Reading a minibinder's interface with a VOC domain-containing protein

The binder covers a largely helical surface of its target, a VOC domain-containing protein, where aromatic and aliphatic side chains lie among charged residues and neighboring loops. All structures and mutation effects here are computed, not measured.

The target sequence: MKITRLDHLVITTKDISKSLYFYTNILGMELDENLFNEKKRYAVKFGNSKINIHVRAGEFQPAAKNPTIGSGDLCFIVDGDINNIKKEVESKGITIEEGVVKRTGALGPIDSIYLRDPDENLIEISTYNIDVAIKD

The starting binder, a 93-residue miniprotein: GYTAEERAIMASLSDSTIRMVADIKKSLRKLTIFIGIKQQQIEDLKEQIAEKEAAGDPAYAAEIKEQSETLVDAQGILKLLQNAKVRYIAEHN

Here is the predicted structure of the unmutated complex.
Amino acid sequence: MKITRLDHLVITTKDISKSLYFYTNILGMELDENLFNEKKRYAVKFGNSKINIHVRAGEFQPAAKNPTIGSGDLCFIVDGDINNIKKEVESKGITIEEGVVKRTGALGPIDSIYLRDPDENLIEISTYNIDVAIKD
Amino acid sequence: GYTAEERAIMASLSDSTIRMVADIKKSLRKLTIFIGIKQQQIEDLKEQIAEKEAAGDPAYAAEIKEQSETLVDAQGILKLLQNAKVRYIAEHN
Repeated sequence: MKITRLDHLVITTKDISKSLYFYTNILGMELDENLFNEKKRYAVKFGNSKINIHVRAGEFQPAAKNPTIGSGDLCFIVDGDINNIKKEVESKGITIEEGVVKRTGALGPIDSIYLRDPDENLIEISTYNIDVAIKD
Repeated sequence: GYTAEERAIMASLSDSTIRMVADIKKSLRKLTIFIGIKQQQIEDLKEQIAEKEAAGDPAYAAEIKEQSETLVDAQGILKLLQNAKVRYIAEHN
């Protein structure tokens, strides 16, 4: 067996409306409108992945043993200039807790900014040094 | 203009919440989606609070308080969004 990618995550929120607004309107993810309209369940999509967002701990079984609000520590990769991305995020009223700073991602060096979602999950937004990601 | 009730609601909200509401008000599509989400959020909060109150466990007291505060804010925000949608439609007829 060889795992190839992370398909989705689950987070639990204390305020679904603010959480959905953050991931869609601040981070540019796509709301799964059909899922909400048909099943009253919540998900946001980005690239080939999604985040399912639960409004109560363990509402869908099986579940994480301790689905604690605010326990998320997530890094999302974005294309573009990290300094312009920082300005864009700040222009939307979000405080940048730290950044721009240098970190190490799964594929090598990244430049990162850190912020909080409405549940105090830690959100890192990062760009790879483009030459590492593109070279074959 | 805003009604006295709307001004009172806005005075009780954080700056970040006011910014979110102002952004949602710019689009009929966003208004429609977030009204639906707020309505469902309110129903879910009422159900969860009722379940915890019925359980009678004092360990839930802080959580009930937080959810009750979120519920009050959600009800106020729903009123703001519903009124904004009515105004949006009237302005574009």

Each candidate is made from the running best, initially the starting design, and compared with it. Mutations always belong to the binder, and target residues are labeled as such.

The first candidate combines M20L in helix 2 with F34S and I37A in helix 3, and the predicted effect on binding is strongly negative. Originally, M20 lies against target K18 and Y21, F34 against target L20 and Y21, and I37 against target S17, L20 and F36. The model cannot place the mutant reliably, perhaps because so much nonpolar surface is removed at once.

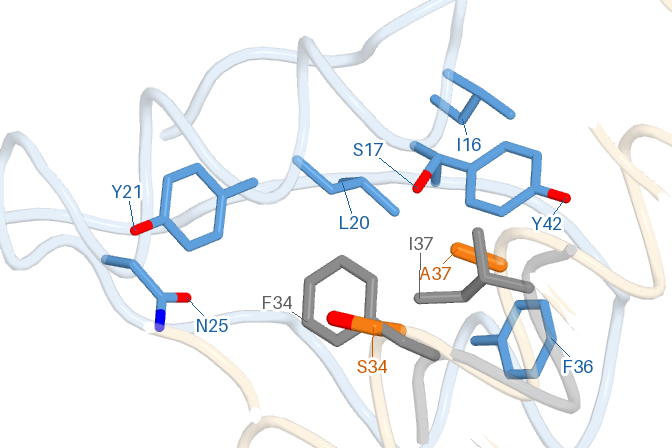
I37A and F34S near target S17, L20, Y21 and F36, with old side chains gray, new ones orange and target residues blue. Throughout, dashed lines are the polar contacts of just the one model drawn; the text goes by what most predictions agree on, which may be fewer bonds.

The predicted outcome for F34M alone is a loss. Methionine touches target S17 instead of L20 and Y21, and binder T17 and M20 lose hold of target K18. A flexible chain seems a poor substitute for a broad aromatic ring here, even though both are hydrophobic.

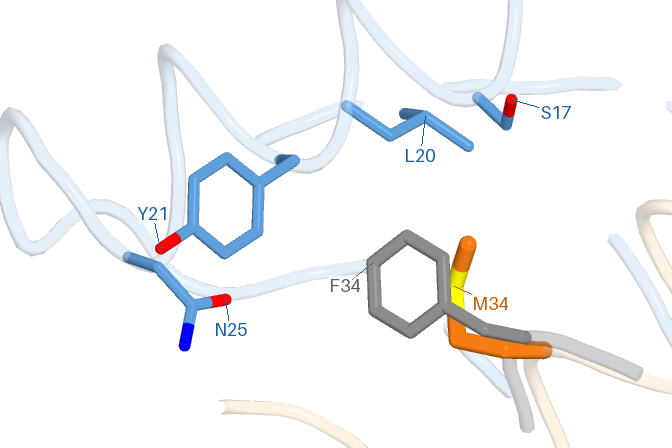
F34M beside target S17, L20 and Y21.

With I24V in helix 2, the binder is expected to underperform the running best. Isoleucine reaches target Y21, whereas valine, one carbon smaller, makes no lasting contact. That reach apparently matters.

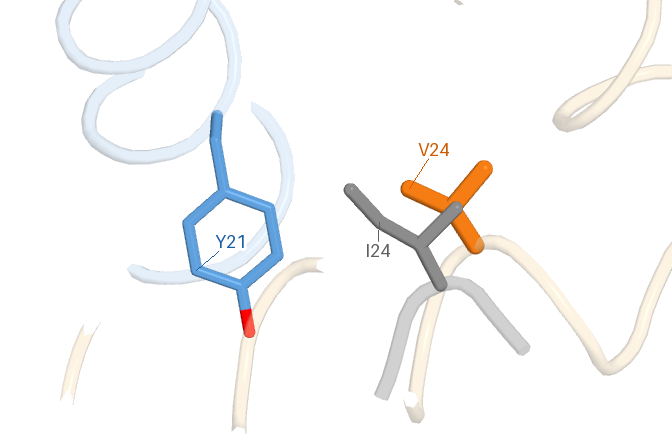
I24V beside target Y21.

If R29N and Q41H are engineered into helix 3, the target is predicted to find the binder a looser partner. The salt bridge from R29 to target E33 becomes a neutral hydrogen bond. H41 still touches target D15 and I16 but lacks glutamine's hydrogen bond to D15. Either weakened polar interaction could be responsible.

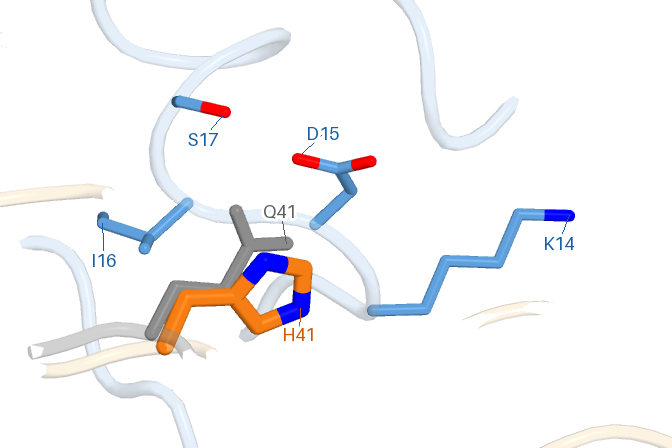
Q41H near target D15, I16 and S17.

Following Q40E in helix 3 and K79E in helix 4, the binder is predicted to bind about as tightly as the running best, which stays in place. Glutamate rests against target F36 and K40 just as the similarly shaped glutamine does. Neither residue at position 79 engages the target consistently.

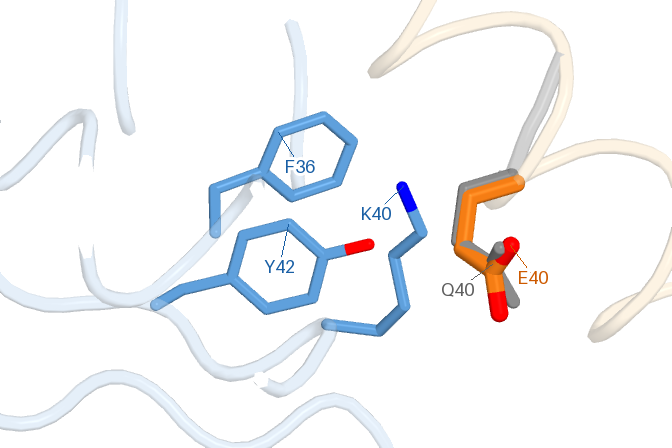
Q40E beside target F36, K40 and Y42.

The computed effect of E66D with T70V, both in helix 4, is roughly neutral, and neither is kept. The shorter aspartate gives up the salt bridge to target K14, while valine settles against target D15, which threonine only grazes. The two changes may cancel, or both may matter little.

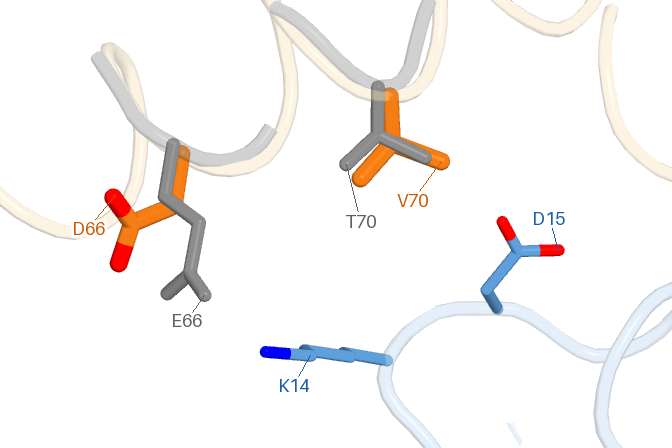
T70V and E66D near target K14 and D15.

For R19Y in helix 2 together with F34T and Q40W, the modelled outcome is a loss. R19 hydrogen-bonds to the backbone of target S91 and lies along target K92 and G93, while tyrosine scarcely reaches the surface. T34 abandons target L20 and Y21, but W40 retains target F36 and K40. This points toward positions 19 and 34 without separating them.

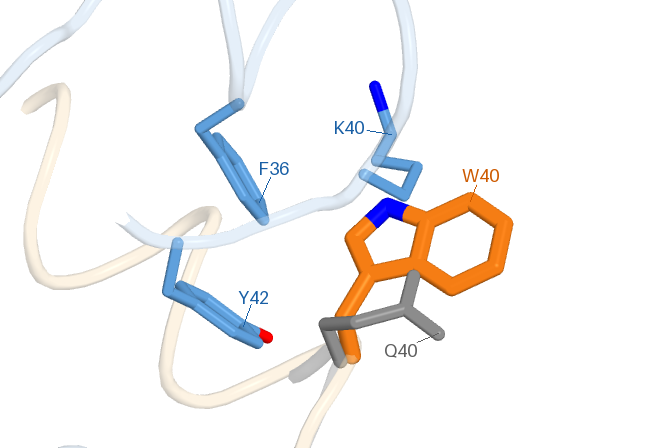
Q40W beside target F36, K40 and Y42.

With M20K and the helix 3 mutation Q48D, the binder is predicted to fall far short of the running best. Lysine keeps target Y21 and hydrogen-bonds to target S17, but leaves target K18, whose charge it shares. D48 adds a salt bridge to target R56, which Q48 simply rests against. New polar contacts need not help, and the cost may lie in replacing nonpolar methionine.

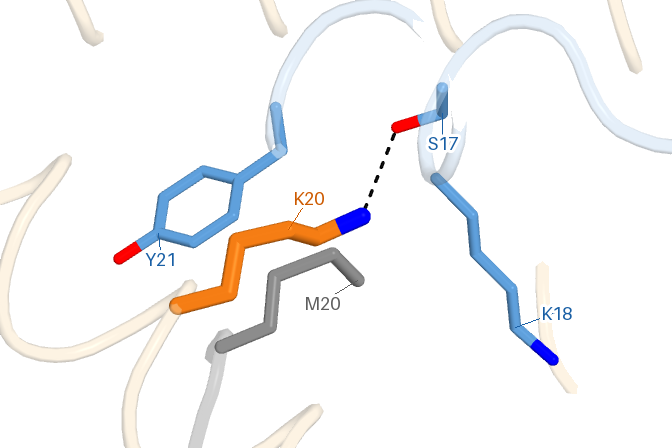
M20K near target S17, K18 and Y21.

Given Q41Y and E51K in helix 3, the target is expected to find the binder a looser partner. Tyrosine keeps target I16 but trades the hydrogen bond to target D15 for one to the backbone of target K14. E51K breaks the salt bridge to target R56, plausibly because both residues are now positive.

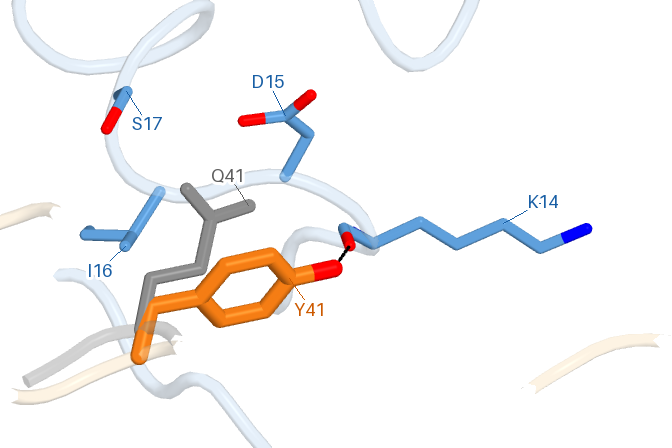
Q41Y near target K14, D15 and I16.

Following I33E in helix 3, with T70I and V72A in helix 4, the binder is predicted to bind more tightly. This becomes the running best, and all three mutations carry forward. I70 packs against target K14 and D15, a fuller fit than threonine's, while position 72 stays off the interface. Binder position 33, formerly against target E33, now touches target L31 but brings a negative charge close to that glutamate. Position 70 looks the likeliest contributor, though it is not isolated.

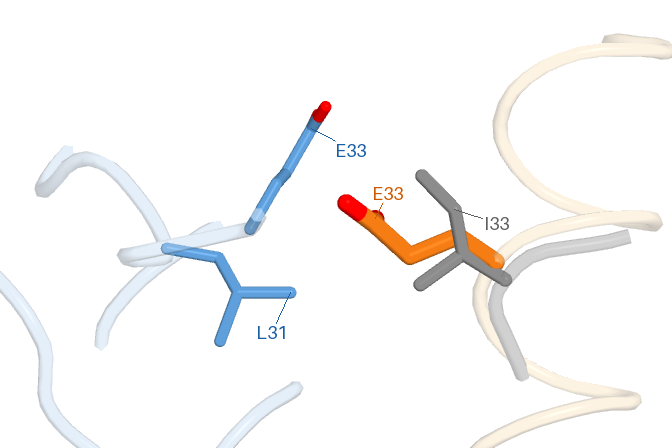
I33E beside target L31 and E33.

The predicted effect of G36F in helix 3 is negative. Glycine only brushes target F36, and the new ring does pack against it, but binder Q40 loses target K40. The added bulk may disturb the neighboring fit.

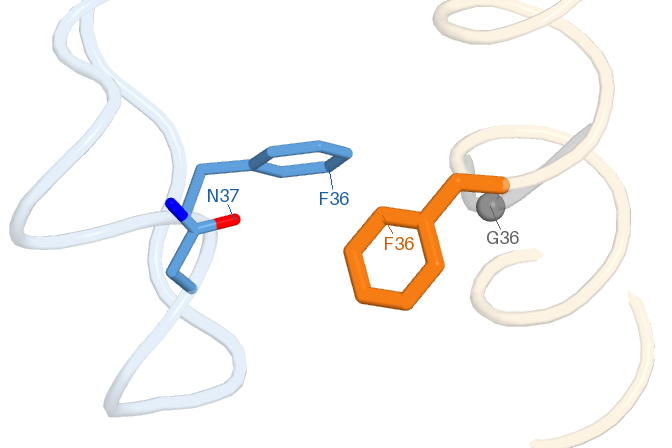
G36F beside target F36 and N37.

The computed outcome for M20W with D23S, both in helix 2, is a large loss. Tryptophan contacts target S17 and Y21 but no longer K18. Serine forfeits the hydrogen bonds that D23 makes to target Y21 and N25. Binder I24 and F34 also part from target Y21, suggesting that the whole cluster around that ring is disrupted.

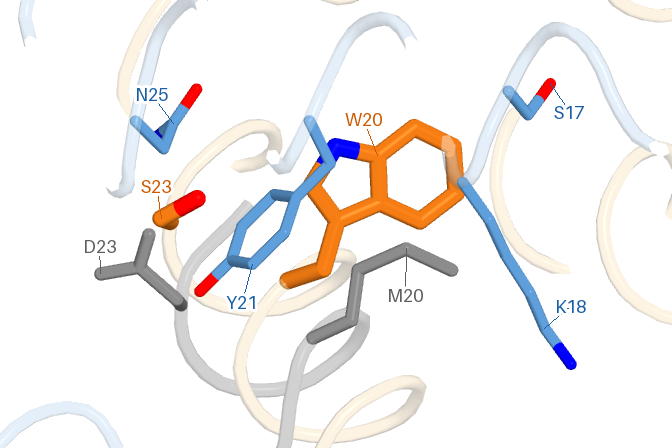
M20W and D23S near target S17, K18, Y21 and N25.

With M20Y, F34R and Q48E, the binder is expected to underperform the running best by a wide margin. Beforehand, M20 and F34 both touch target Y21, and Q48 meets target V55 and R56. The mutant has no dependable placement, so its contacts are unknown. A charge where the F34 ring sat is one plausible cause.

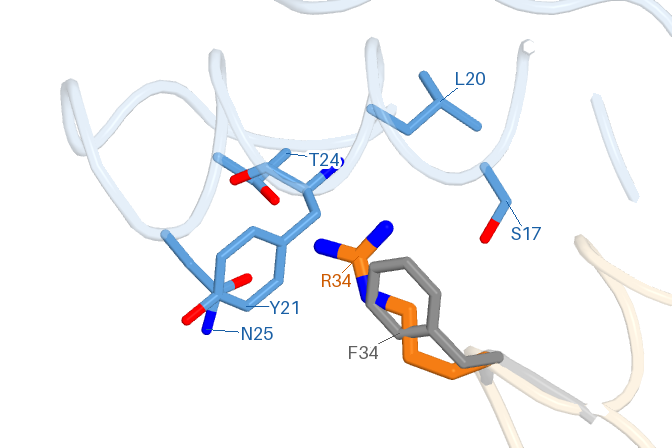
F34R, overlaid on the earlier design's pose, near target L20, Y21 and N25.

If D44Y is introduced into helix 3, the target is predicted to find the binder a much looser partner. Aspartate sits at the fringe of target Y42, V55 and R56. Tyrosine packs against target V55, but binder Q48 and E51 both lose target R56, and I70 loses target D15. The ring seems to win its contact at its neighbors' expense.

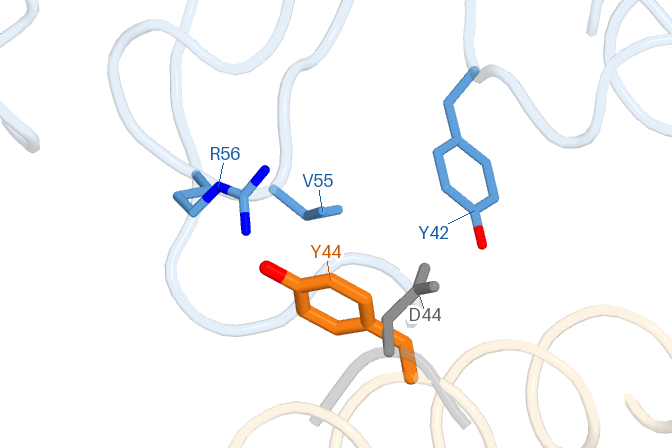
D44Y near target Y42, V55 and R56.

Following I37L alone, the binder is predicted to bind far less tightly. Leucine retains target L20 and F36 and exchanges target S17 for Y42. So modest a shift hardly explains so large a drop. Since the two residues are isomers, branching close to the backbone may be what this site needs.

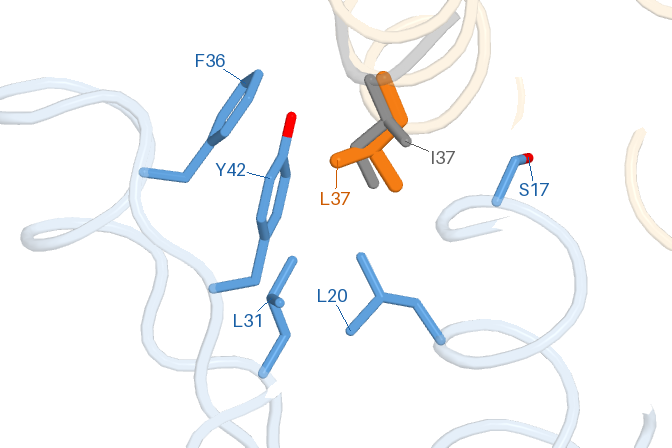
I37L among target S17, L20, F36 and Y42.

The modelled effect of K30E, I37G and K38R, all in helix 3, is strongly negative. In the running best, K30 grazes target N25, I37 nestles among target S17, L20 and F36, and K38 leans on target S17. No trustworthy complex emerges for the mutant. Glycine removes a central side chain and tends to destabilize helices, making I37G the leading suspect.

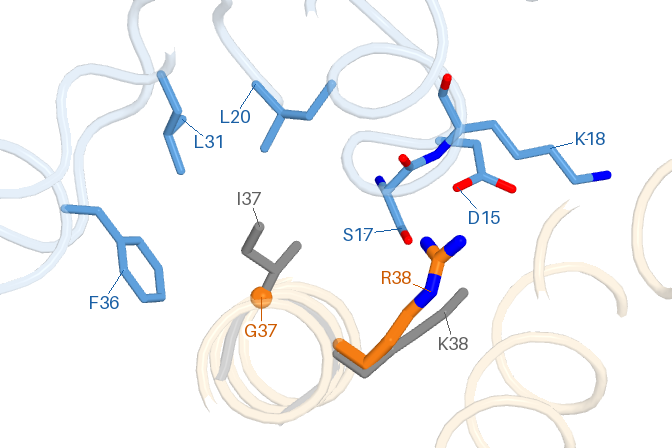
I37G and K38R, overlaid on the earlier design's pose, near target S17, K18, L20 and F36.

The predicted outcome for K38L with Q48M is a gain, and both enter the running best. Leucine keeps the contact with target S17 while removing a positive charge near target K18. Methionine stays against target R56 but drops glutamine's hydrogen bond to the backbone of target V55. Nonpolar chains may suit both spots, though their contributions cannot be separated.

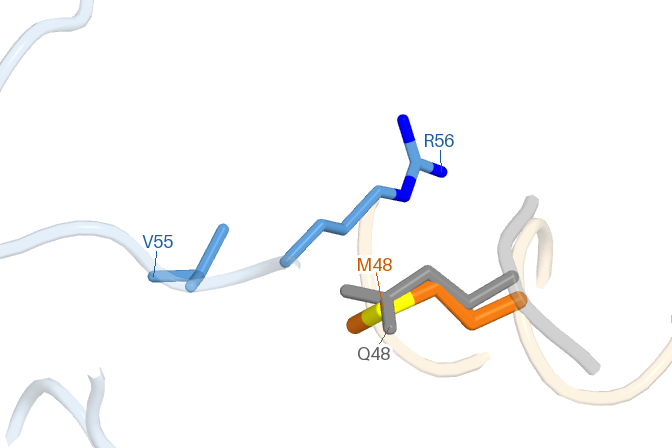
Q48M beside target V55 and R56.

With E33I, which restores the original isoleucine, the binder is predicted to outperform the running best, and the mutation is kept. The like-charge pairing with target E33 disappears, and isoleucine packs against target L31, E33 and F36. This suggests that the earlier gain came in spite of I33E: a helpful combination can conceal a costly member.

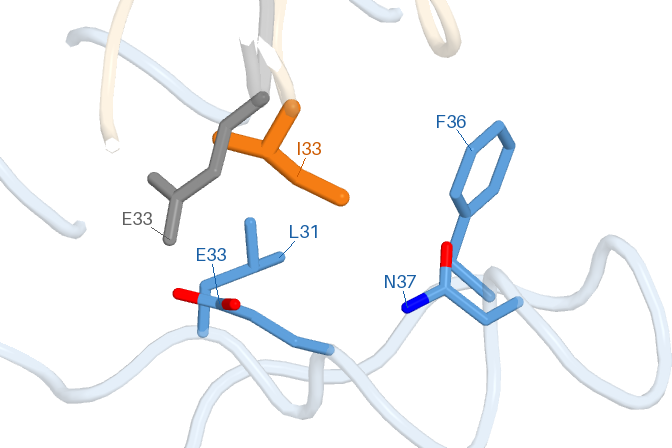
E33I near target L31, E33 and F36.

That candidate is the best overall. It differs from the start by K38L, Q48M, T70I and V72A, and is predicted to bind far better, with a confidently modelled interface.

Its sequence: GYTAEERAIMASLSDSTIRMVADIKKSLRKLTIFIGILQQQIEDLKEMIAEKEAAGDPAYAAEIKEQSEILADAQGILKLLQNAKVRYIAEHN

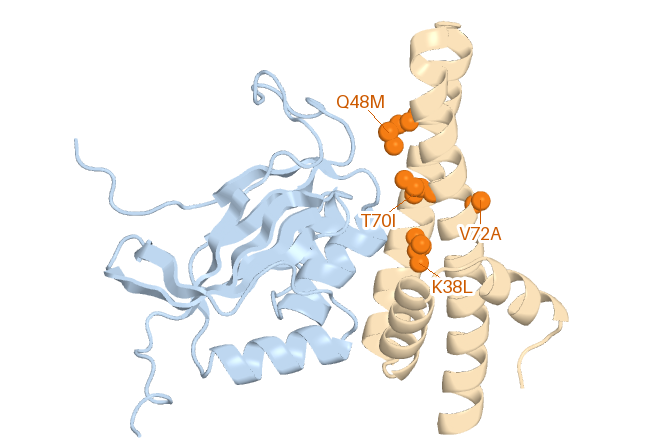
The final complex, with the target pale blue, the binder pale orange and side chains that differ from the start as orange spheres.

The predictions favor a closely fitted nonpolar center. Binder M20, I24 and F34 gather around target Y21, with D23 supplying a hydrogen bond, while I33 and I37 cover the patch formed by target L20, L31 and F36. Single mutations support isoleucine at 24, 33 and 37 and phenylalanine at 34. The case for methionine at 20 is less direct, since its replacements always come with other mutations.

Around that center, the models favor keeping R29 opposite target E33, Q41 hydrogen-bonded to target D15, and E51 paired with target R56. Nonpolar residues at 38, 48 and 70 accompany the predicted gains. They advise against large rings at 36 and 44, an acid at 33, and shrinking or reshaping the central side chains, even by a seemingly conservative substitution.